Designing a nanobody against a GNAT acetyltransferase

The target is an acetyltransferase (GNAT) domain-containing protein from Bacteroidota: MSLTIQQVPLEIIWQVRQEVMYPEHTIEQVKLEDDALGRHLGLFAAGELRSVISLFQQGDSLQFRKFATLLPHQGKGFGKHLLQEVFAQAKADGLATIWCNARTAAAPLYQQFGMVPIGETWQQHGHQFVKMQVTL

The binder starts as this nanobody, numbered sequentially along its chain: QVQLQESGGGLVQAGGSLRLSCKASGIISSIRIITWYRQAPGKERELVALITSGGTTKTVDSVKGRFTISRDNVQNTVYLEMNNLKPEDTAVYYCNAWVRGRISQYWGQGTQVTVSS

Predicted complex (target, then binder):
């Protein structure tokens, strides 16, 4: 099965955020203020979208946000593949760090990429979060 | 089901202009977004411009001010007006449609644009 990665229109990104992460929210509520400044990627299998991620670069630092795999396709490695490509591109671009504000439930995946928790956890909207970061 | 057919590509000198067309047929009411992508030899396919069913348009920074996307709802055709063309715009240009209810896409066959120096 052919896997491809390409930029995805924000309108599709917002739909995925709403369906996968925030089903009780409106489309307006899932938008980020800085979405227009980000790079929004999707992984496709056989022409169909499987996973998305939003990237925000500031200097040599890359933040990723709203990393989600579509519900019917979870647990099949699509998210991991997309994140592998993000890391590979960041290294090729000579970036210094990758970081995210992670739900603690997702931390084991990010630890496979060498990310470590920084600082204390916090609660937000019923979920526990921690900043995770790796030096490249 | 949606079918897309591109046209309007060709050979043009640097500084020149072309107008690409993407004619849609099939279940047109299902289309949410029409997007133009391009792929130069040896490079990844990149997004160039898009237009939503509500009329919102976007172009990427590398073509901003030179390319304009528009739609004719009577002809079910999306246009990419390309001005002040440069050799680096040389690519196969593809139109793409995103449909309601599924997160899936349909592609046209592509149209070649070649800009000579």
């Amino acid at each position: 099965m052919s896997l491809t990665i390409q930029q995805v229109p924000l309108e599709i990104i917002w739909q995925v955020r709403q369906e996968v992460m925030y089903p009780e929210h409106t489309i307006e509520q899932v938008k980020l203020e800085d979405d227009a400044l980000g790079r929004h990627l999707g992984l496709f299998a056989a022409g169909e979208l499987r996973s998305v991620i939003s990237l925000f670069q500031q200097g040599d630092s890359l933040q990723f946000r709203k990393f989600a795999t579509l519900l019917p396709h979870q647990g099949k490695g699509f998210g991991k593949h997309l994140l592998q490509e993000v890391f590979a591109q960041a290294k090729a671009d000579g970036l210094a760090t990758i970081w995210c504000n992670a739900r603690t439930a997702a931390a084991p995946l990010y630890q496979q990429f060498g990310m470590v928790p920084i600082g204390e956890t916090w609660q937000q909207h019923g979920h526990q979060f921690v900043k995770m970061q790796v030096t490249l | 089901q949606v079918q897309l057919q591109e046209s309007g590509g060709g050979l043009v000198q640097a500084g020149g202009s072309l107008r690409l067309s993407c004619k849609a047929s099939g279940i047109i009411s299902s289309i949410r977004i029409i997007t133009w992508y391009r792929q130069a030899p040896g490079k990844e396919r990149e997004l160039v411009a898009l237009i939503t069913s509500g009329g919102t348009t976007k172009t990427v920074d590398s073509v901003k001010g030179r390319f304009t996307i528009s739609r004719d709802n009577v002809q079910n055709t999306v246009y990419l007006e390309m001005n002040n063309l440069k050799p680096e715009d040389t690519a196969v240009y593809y139109c793409n449609a995103w449909v309601r209810g599924r997160i899936s896409q349909y592609w046209g066959q592509g149209t070649q644009v070649t800009v000579s120096s």

Nothing here is measured in a laboratory; every structure and every effect on binding is a model's prediction.

1. The binder's Trp98 and Ser104 lie in CDR3, with no contacts to assign because the starting design, our baseline, has no reliable placement on the target. Is W98D+S104K a gain, a loss or a wash? A predicted loss. The placement stays uncertain, so contacts cannot explain the result. Swapping a large aromatic ring for a small charged group may remove useful hydrophobic surface, but the lysine arrives with it and neither can be judged alone.

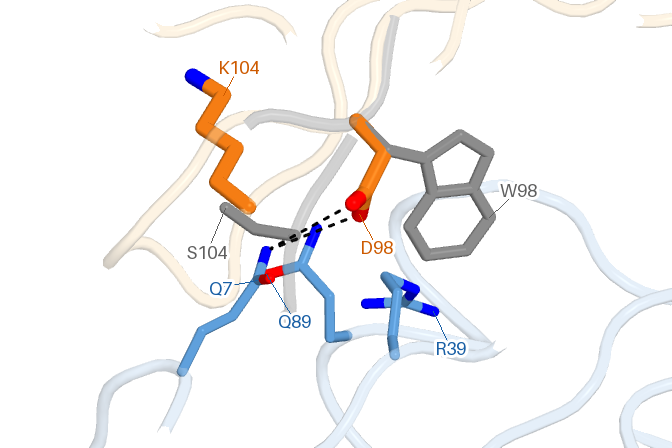
W98D+S104K is shown with the target's Gln7, Arg39 and Gln89, with old side chains in gray, new ones in orange and target residues in blue. Only one of the repeated predictions is pictured each time, with dashes for its possible hydrogen bonds; the text goes by what most predictions agree on, which may be fewer bonds.

2. What would you expect from R32V+L50F, which changes the binder's Arg32 in CDR1 and Leu50 in CDR2, neither with known contacts? Expect weaker binding, probably. A charge gives way to a small hydrophobic group and a leucine to an aromatic ring, but the model still cannot place the binder with confidence, and the cause remains open.

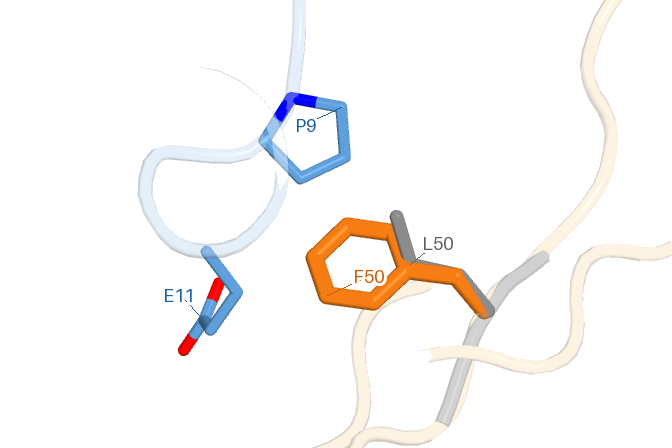
L50F is shown with the target's Pro9 and Glu11.

3. Does predicted binding hold up under R32W+T35P, two changes at CDR1 positions that also have no assigned partners? No, it is reduced, again without a trustworthy pose. Proline lacks a backbone NH and restricts the chain, so it could disturb the binder's fold, though the bulky tryptophan could equally be responsible.

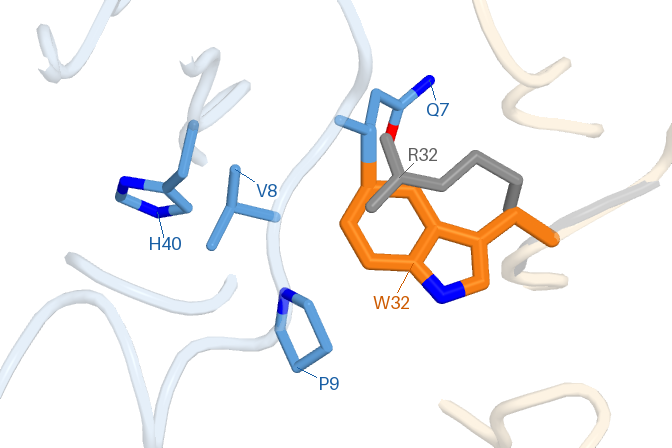
R32W is shown with the target's Gln7, Val8, Pro9 and His40.

4. Now take L50Y+S104R, in CDR2 and CDR3, where the old residues likewise have no established contacts. Gain, loss or wash? A predicted gain, and this design becomes the baseline. The binder now has a credible pose. Its Tyr50 lies against the target's Pro9 and Glu11, at the start of a helix, and hydrogen bonds to Glu11. Its Arg104 rests against the target's strand residue Glu48 and forms a salt bridge with it. Aromatic rings sit well on proline and arginine complements a carboxylate, so the pair plausibly anchors the binder at two separate spots. We cannot divide the credit between them.

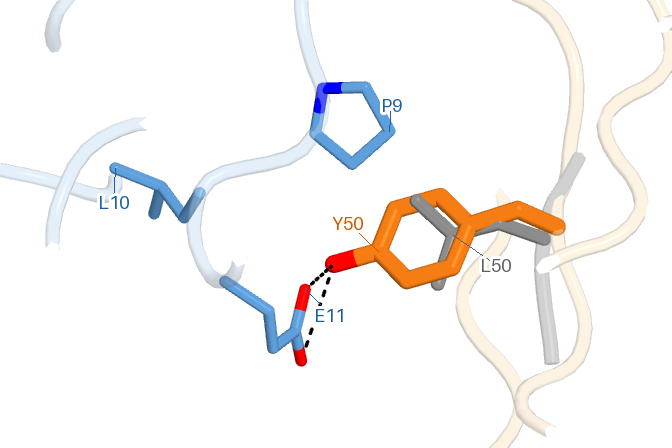
L50Y is shown with the target's Pro9, Leu10 and Glu11.

5. In this baseline, the binder's Arg32 hydrogen bonds to the target's Gln15. The binder's Gln105, in CDR3, lies against the target's Phe44 and makes a backbone-to-backbone hydrogen bond with the target's Gly47. What should R32L+Q105F do? Expect much weaker binding, and the model loses confidence in the pose. Leucine's side chain cannot replace the arginine's hydrogen bond, and phenylalanine may fit poorly where glutamine sat. Either could contribute.

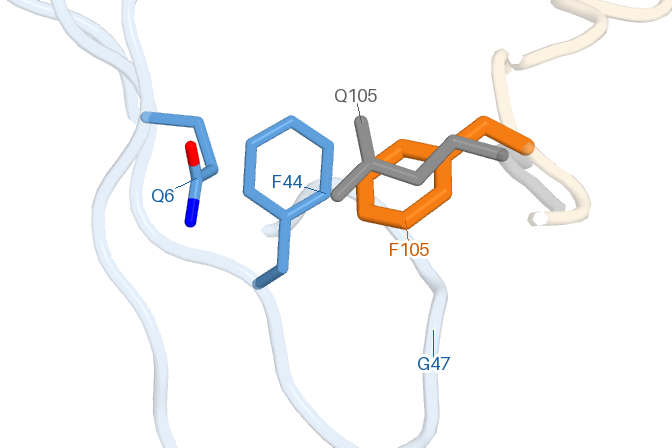
Q105F is shown with the target's Gln6, Phe44 and Gly47.

6. Is binding preserved with Y50S+Q105P, given that the binder's Tyr50 contacts the target's Pro9 and Glu11, and its Gln105 the target's Phe44 and Gly47? No, it is predicted to fall sharply, with no dependable pose. Serine keeps a hydroxyl but has neither the ring nor the reach of tyrosine. Proline may disrupt the backbone pairing with Gly47, so both sides of the interface are probably disturbed at once.

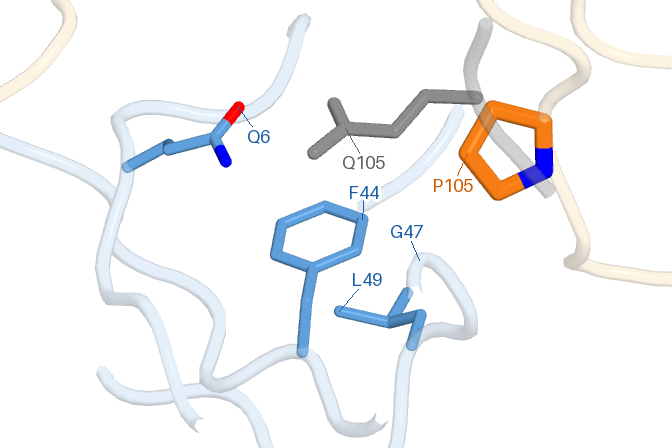
Q105P is shown with the target's Gln6, Phe44, Gly47 and Leu49.

7. The binder's Thr35 only grazes the target's Pro9, while its Gln105 still meets the target's Phe44 and Gly47. Is T35L+Q105L a gain, a loss or a wash? A large predicted loss, and the placement becomes uncertain. A light contact need not mean spare room: leucine at 35 may crowd Pro9 or neighboring binder residues. The loss of the polar amide at 105 is another candidate, and this design cannot separate them.

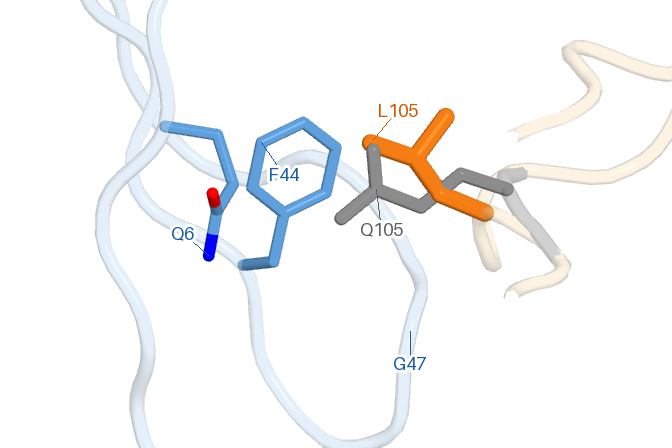
Q105L is shown with the target's Gln6, Phe44 and Gly47.

8. What would you expect if R32L+R104N replaced the two binder arginines that reach the target's Gln15 and Glu48? Much weaker binding is likely, and no reliable pose emerges. Asparagine is short and neutral, so it cannot make the salt bridge, and leucine offers Gln15 no side-chain hydrogen bond. Both designs containing R32L fare badly, but each carries a second change, so the arginine at 32 is not tested alone.

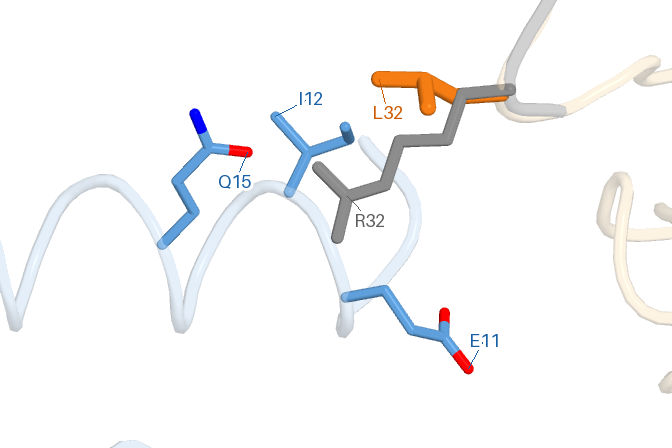
R32L is shown with the target's Glu11, Ile12 and Gln15.

9. The binder's Arg102, in CDR3, also forms a salt bridge with the target's Glu48. Does binding survive R102V? Yes, in the prediction it is essentially preserved, and the baseline stays as it is. Valine makes only faint contact with Glu48, yet giving up the charge costs little. Perhaps Arg104 already satisfies that carboxylate, leaving a second arginine little to add.

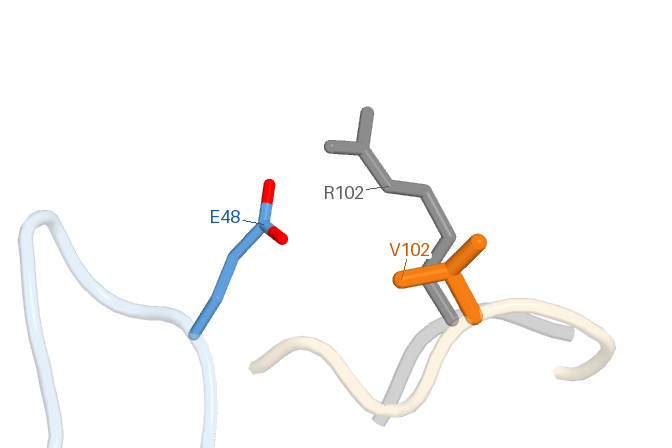
R102V is shown with the target's Glu48.

10. The binder's Trp98 spreads across the target's Val8, Pro9, Ile12 and Phe44, and its Arg102 still pairs with the target's Glu48. Gain, loss or wash for W98I+R102I? A large predicted gain, and both changes enter the baseline. Ile98 touches only the target's Ile12, while Ile102 lies against Glu48. Elsewhere, the binder's framework Leu47 gains contact with the target's Val8, and its Gln105 settles against the target's Gly47, though its Ile103 leaves the target's Gln15. The smaller residue at 98 may let the surfaces seat together better. The neutral result for valine at 102 hints that position 98 matters here, but isoleucine is not valine, and neither change is isolated.

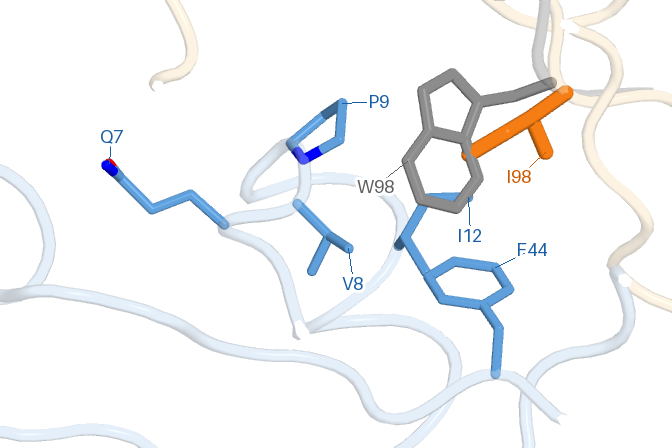
W98I is shown with the target's Gln7, Val8, Pro9, Ile12 and Phe44.

11. The binder's Gln105 now hydrogen bonds to the target's Gln6, besides touching the target's Phe44 and Gly47 and pairing with the Gly47 backbone. What would you expect from Q105L alone? Weaker binding, according to the model. Leucine keeps the Phe44 contact and the backbone bond, but loses the Gln6 hydrogen bond and the snug contact with Gly47. This single change suggests that the amide earns its place, even beside an aromatic residue. That fits the earlier losses involving phenylalanine, proline and leucine here.

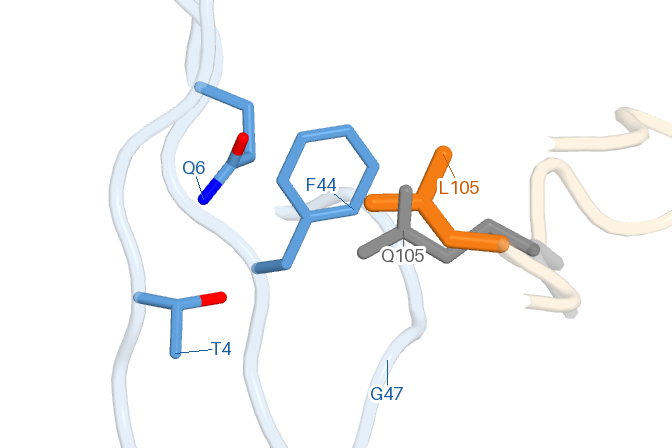
Q105L is shown with the target's Thr4, Gln6, Phe44 and Gly47.

12. The binder's Tyr50 touches the target's Pro9 and hydrogen bonds to Glu11, and its Ile98 touches the target's Ile12. Is binding preserved when Y50L+I98W restores the starting residues? No, it is predicted to drop steeply. Trp98 regains the target's Val8, Pro9 and Phe44, while Leu50 keeps only Pro9. The binder's Lys58 gains a salt bridge with Glu11, but its Leu47, Thr52 and Ile102 lose contact with the target's Val8, Glu11 and Glu48, respectively. Tryptophan may prop the surfaces apart while leucine leaves Glu11 less well covered. More contacts at one residue need not make a better interface.

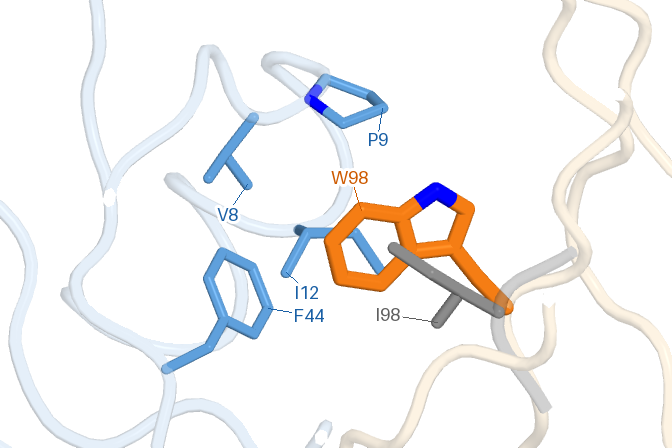
I98W is shown with the target's Val8, Pro9, Ile12 and Phe44.

13. The binder's Ile33, in CDR1, sits against the target's Pro9 and Ile12, and its Tyr50 against Pro9 and Glu11. Is I33G+Y50K a gain, a loss or a wash? A large predicted loss, with the pose no longer assured. Lysine could in principle pair with Glu11, but it lacks tyrosine's flat face, and glycine removes a hydrophobic side chain altogether. Together they probably strip away much of the cover around Pro9.

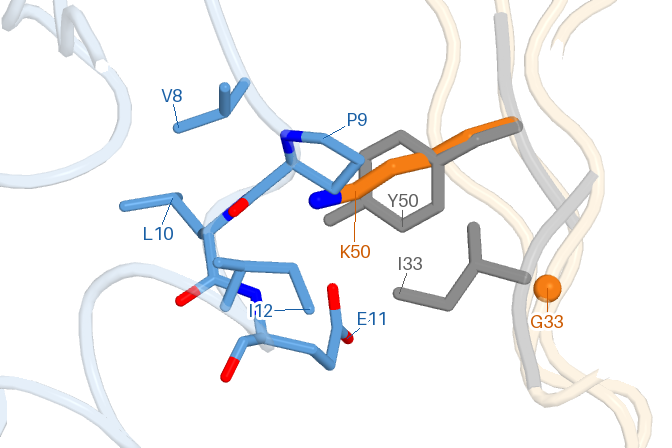
I33G+Y50K is shown with the target's Val8, Pro9, Leu10, Glu11 and Ile12.

14. The binder's Ile103, in CDR3, touches the target's Ile12 and Leu49 and makes a backbone hydrogen bond with Leu49. What should we expect from I103L, which only moves a branch along the side chain? Stronger binding, probably, and this becomes the baseline. Leu103 keeps both interactions with Leu49 but leaves Ile12. The binder's Ile33, Thr35 and Ile98 gain contact with the target's Glu11, Pro9 and Phe44, respectively, while its Tyr50 loses the hydrogen bond to Glu11. The local contacts do not explain the gain, which may come from a small resettling of the whole binder. It also suggests that the tyrosine's hydrogen bond is dispensable.

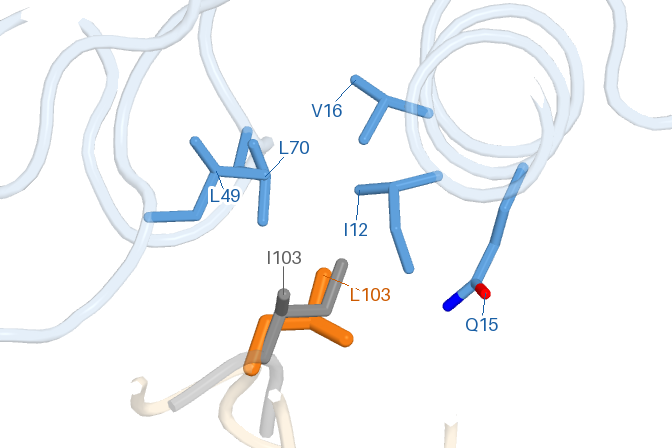
I103L is shown with the target's Ile12, Gln15, Val16, Leu49 and Leu70.

15. With the binder's Leu103 engaging only the target's Leu49, through side chain and backbone, is binding preserved in L103F? Yes, predicted binding is about the same, and leucine stays. Phenylalanine keeps the backbone bond and reaches the target's Ile12, Gln15, Val16, Leu49 and Leu70. There is evidently room for a ring in the model, but the cost of accommodating it may cancel the benefit of the extra contact.

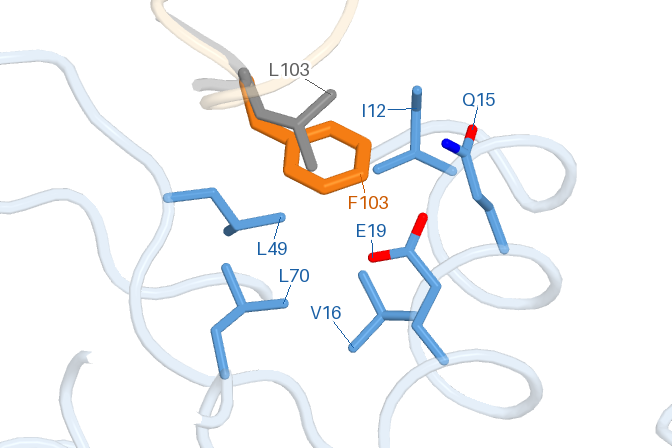
L103F is shown with the target's Ile12, Gln15, Val16, Glu19, Leu49 and Leu70.

16. The binder's Thr52, in CDR2, rests against the target's Glu11. Its Arg104 lies along the target's Glu48, forms a salt bridge with it and hydrogen bonds to the backbone of the target's Ala46. Gain, loss or wash for T52K+R104Y? A large predicted loss, leaving no trustworthy pose. Tyrosine cannot supply the salt bridge, and a long lysine may not fit where threonine did, despite the nearby negative charge. As with R32L+R104N, losing Arg104 is a plausible cause but not an isolated one.

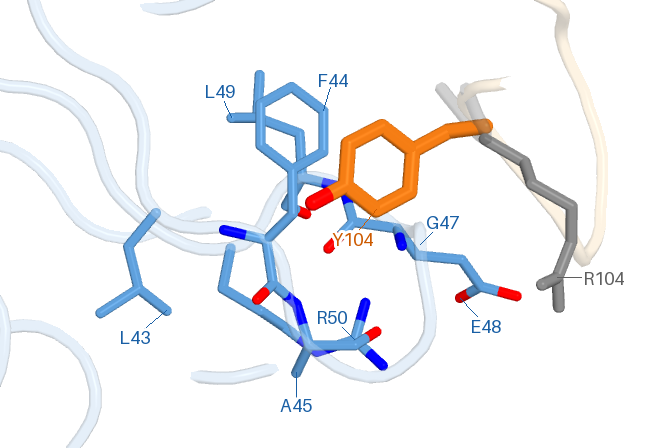
R104Y is shown with the target's Phe44, Gly47, Glu48, Leu49 and Arg50.

The best design overall is design 14, which carries L50Y+W98I+R102I+I103L+S104R. It is predicted to bind far better than the start, with a confidently modelled interface: QVQLQESGGGLVQAGGSLRLSCKASGIISSIRIITWYRQAPGKERELVAYITSGGTTKTVDSVKGRFTISRDNVQNTVYLEMNNLKPEDTAVYYCNAIVRGILRQYWGQGTQVTVSS

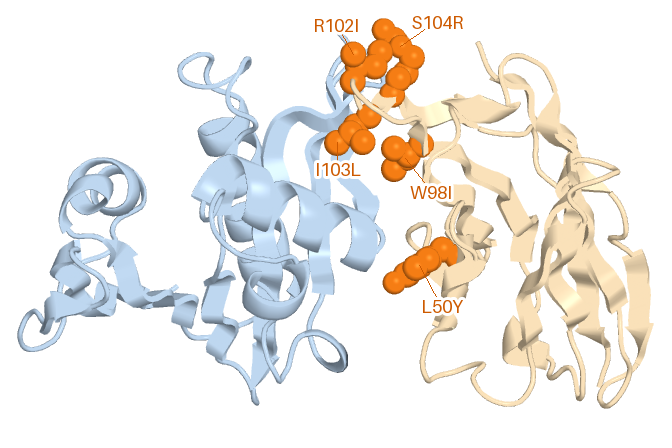
The whole final complex is shown with the target in pale blue, the binder in pale orange and the side chains that differ from the start as orange spheres.

What, then, does this target want? Around its Pro9, Glu11 and Ile12, the predictions favor a close-fitting cover: the binder's Ile33, an aromatic Tyr50, small threonines at 35 and 52, and a compact Ile98 that also reaches the target's Phe44. The binder's Arg32 adds a hydrogen bond to the target's Gln15. Most of these preferences rest on paired changes and are correspondingly tentative.

Along the target's Ala46 to Leu49, the predictions favor backbone pairing from the binder's positions 103 and 105, leucine or phenylalanine at 103, arginine at 104 for the target's Glu48, and glutamine at 105 for the target's Gln6. Position 102 needs no charge. The binder's framework also takes part, though it is never varied: Tyr37 bonds to the backbone of the target's Gln7, Glu44 pairs with the target's Arg39, Leu47 covers the target's Gln7 to Pro9, and Trp107 meets the target's Gln6.

The predictions argue against hydrophobic replacements for the binder's Gln105 and, less directly, against tryptophan at 98, proline at 35 or 105, and giving up Arg32, Ile33, Tyr50 or Arg104. They favor the fit of the whole surface over extra bulk or extra charge at any one position.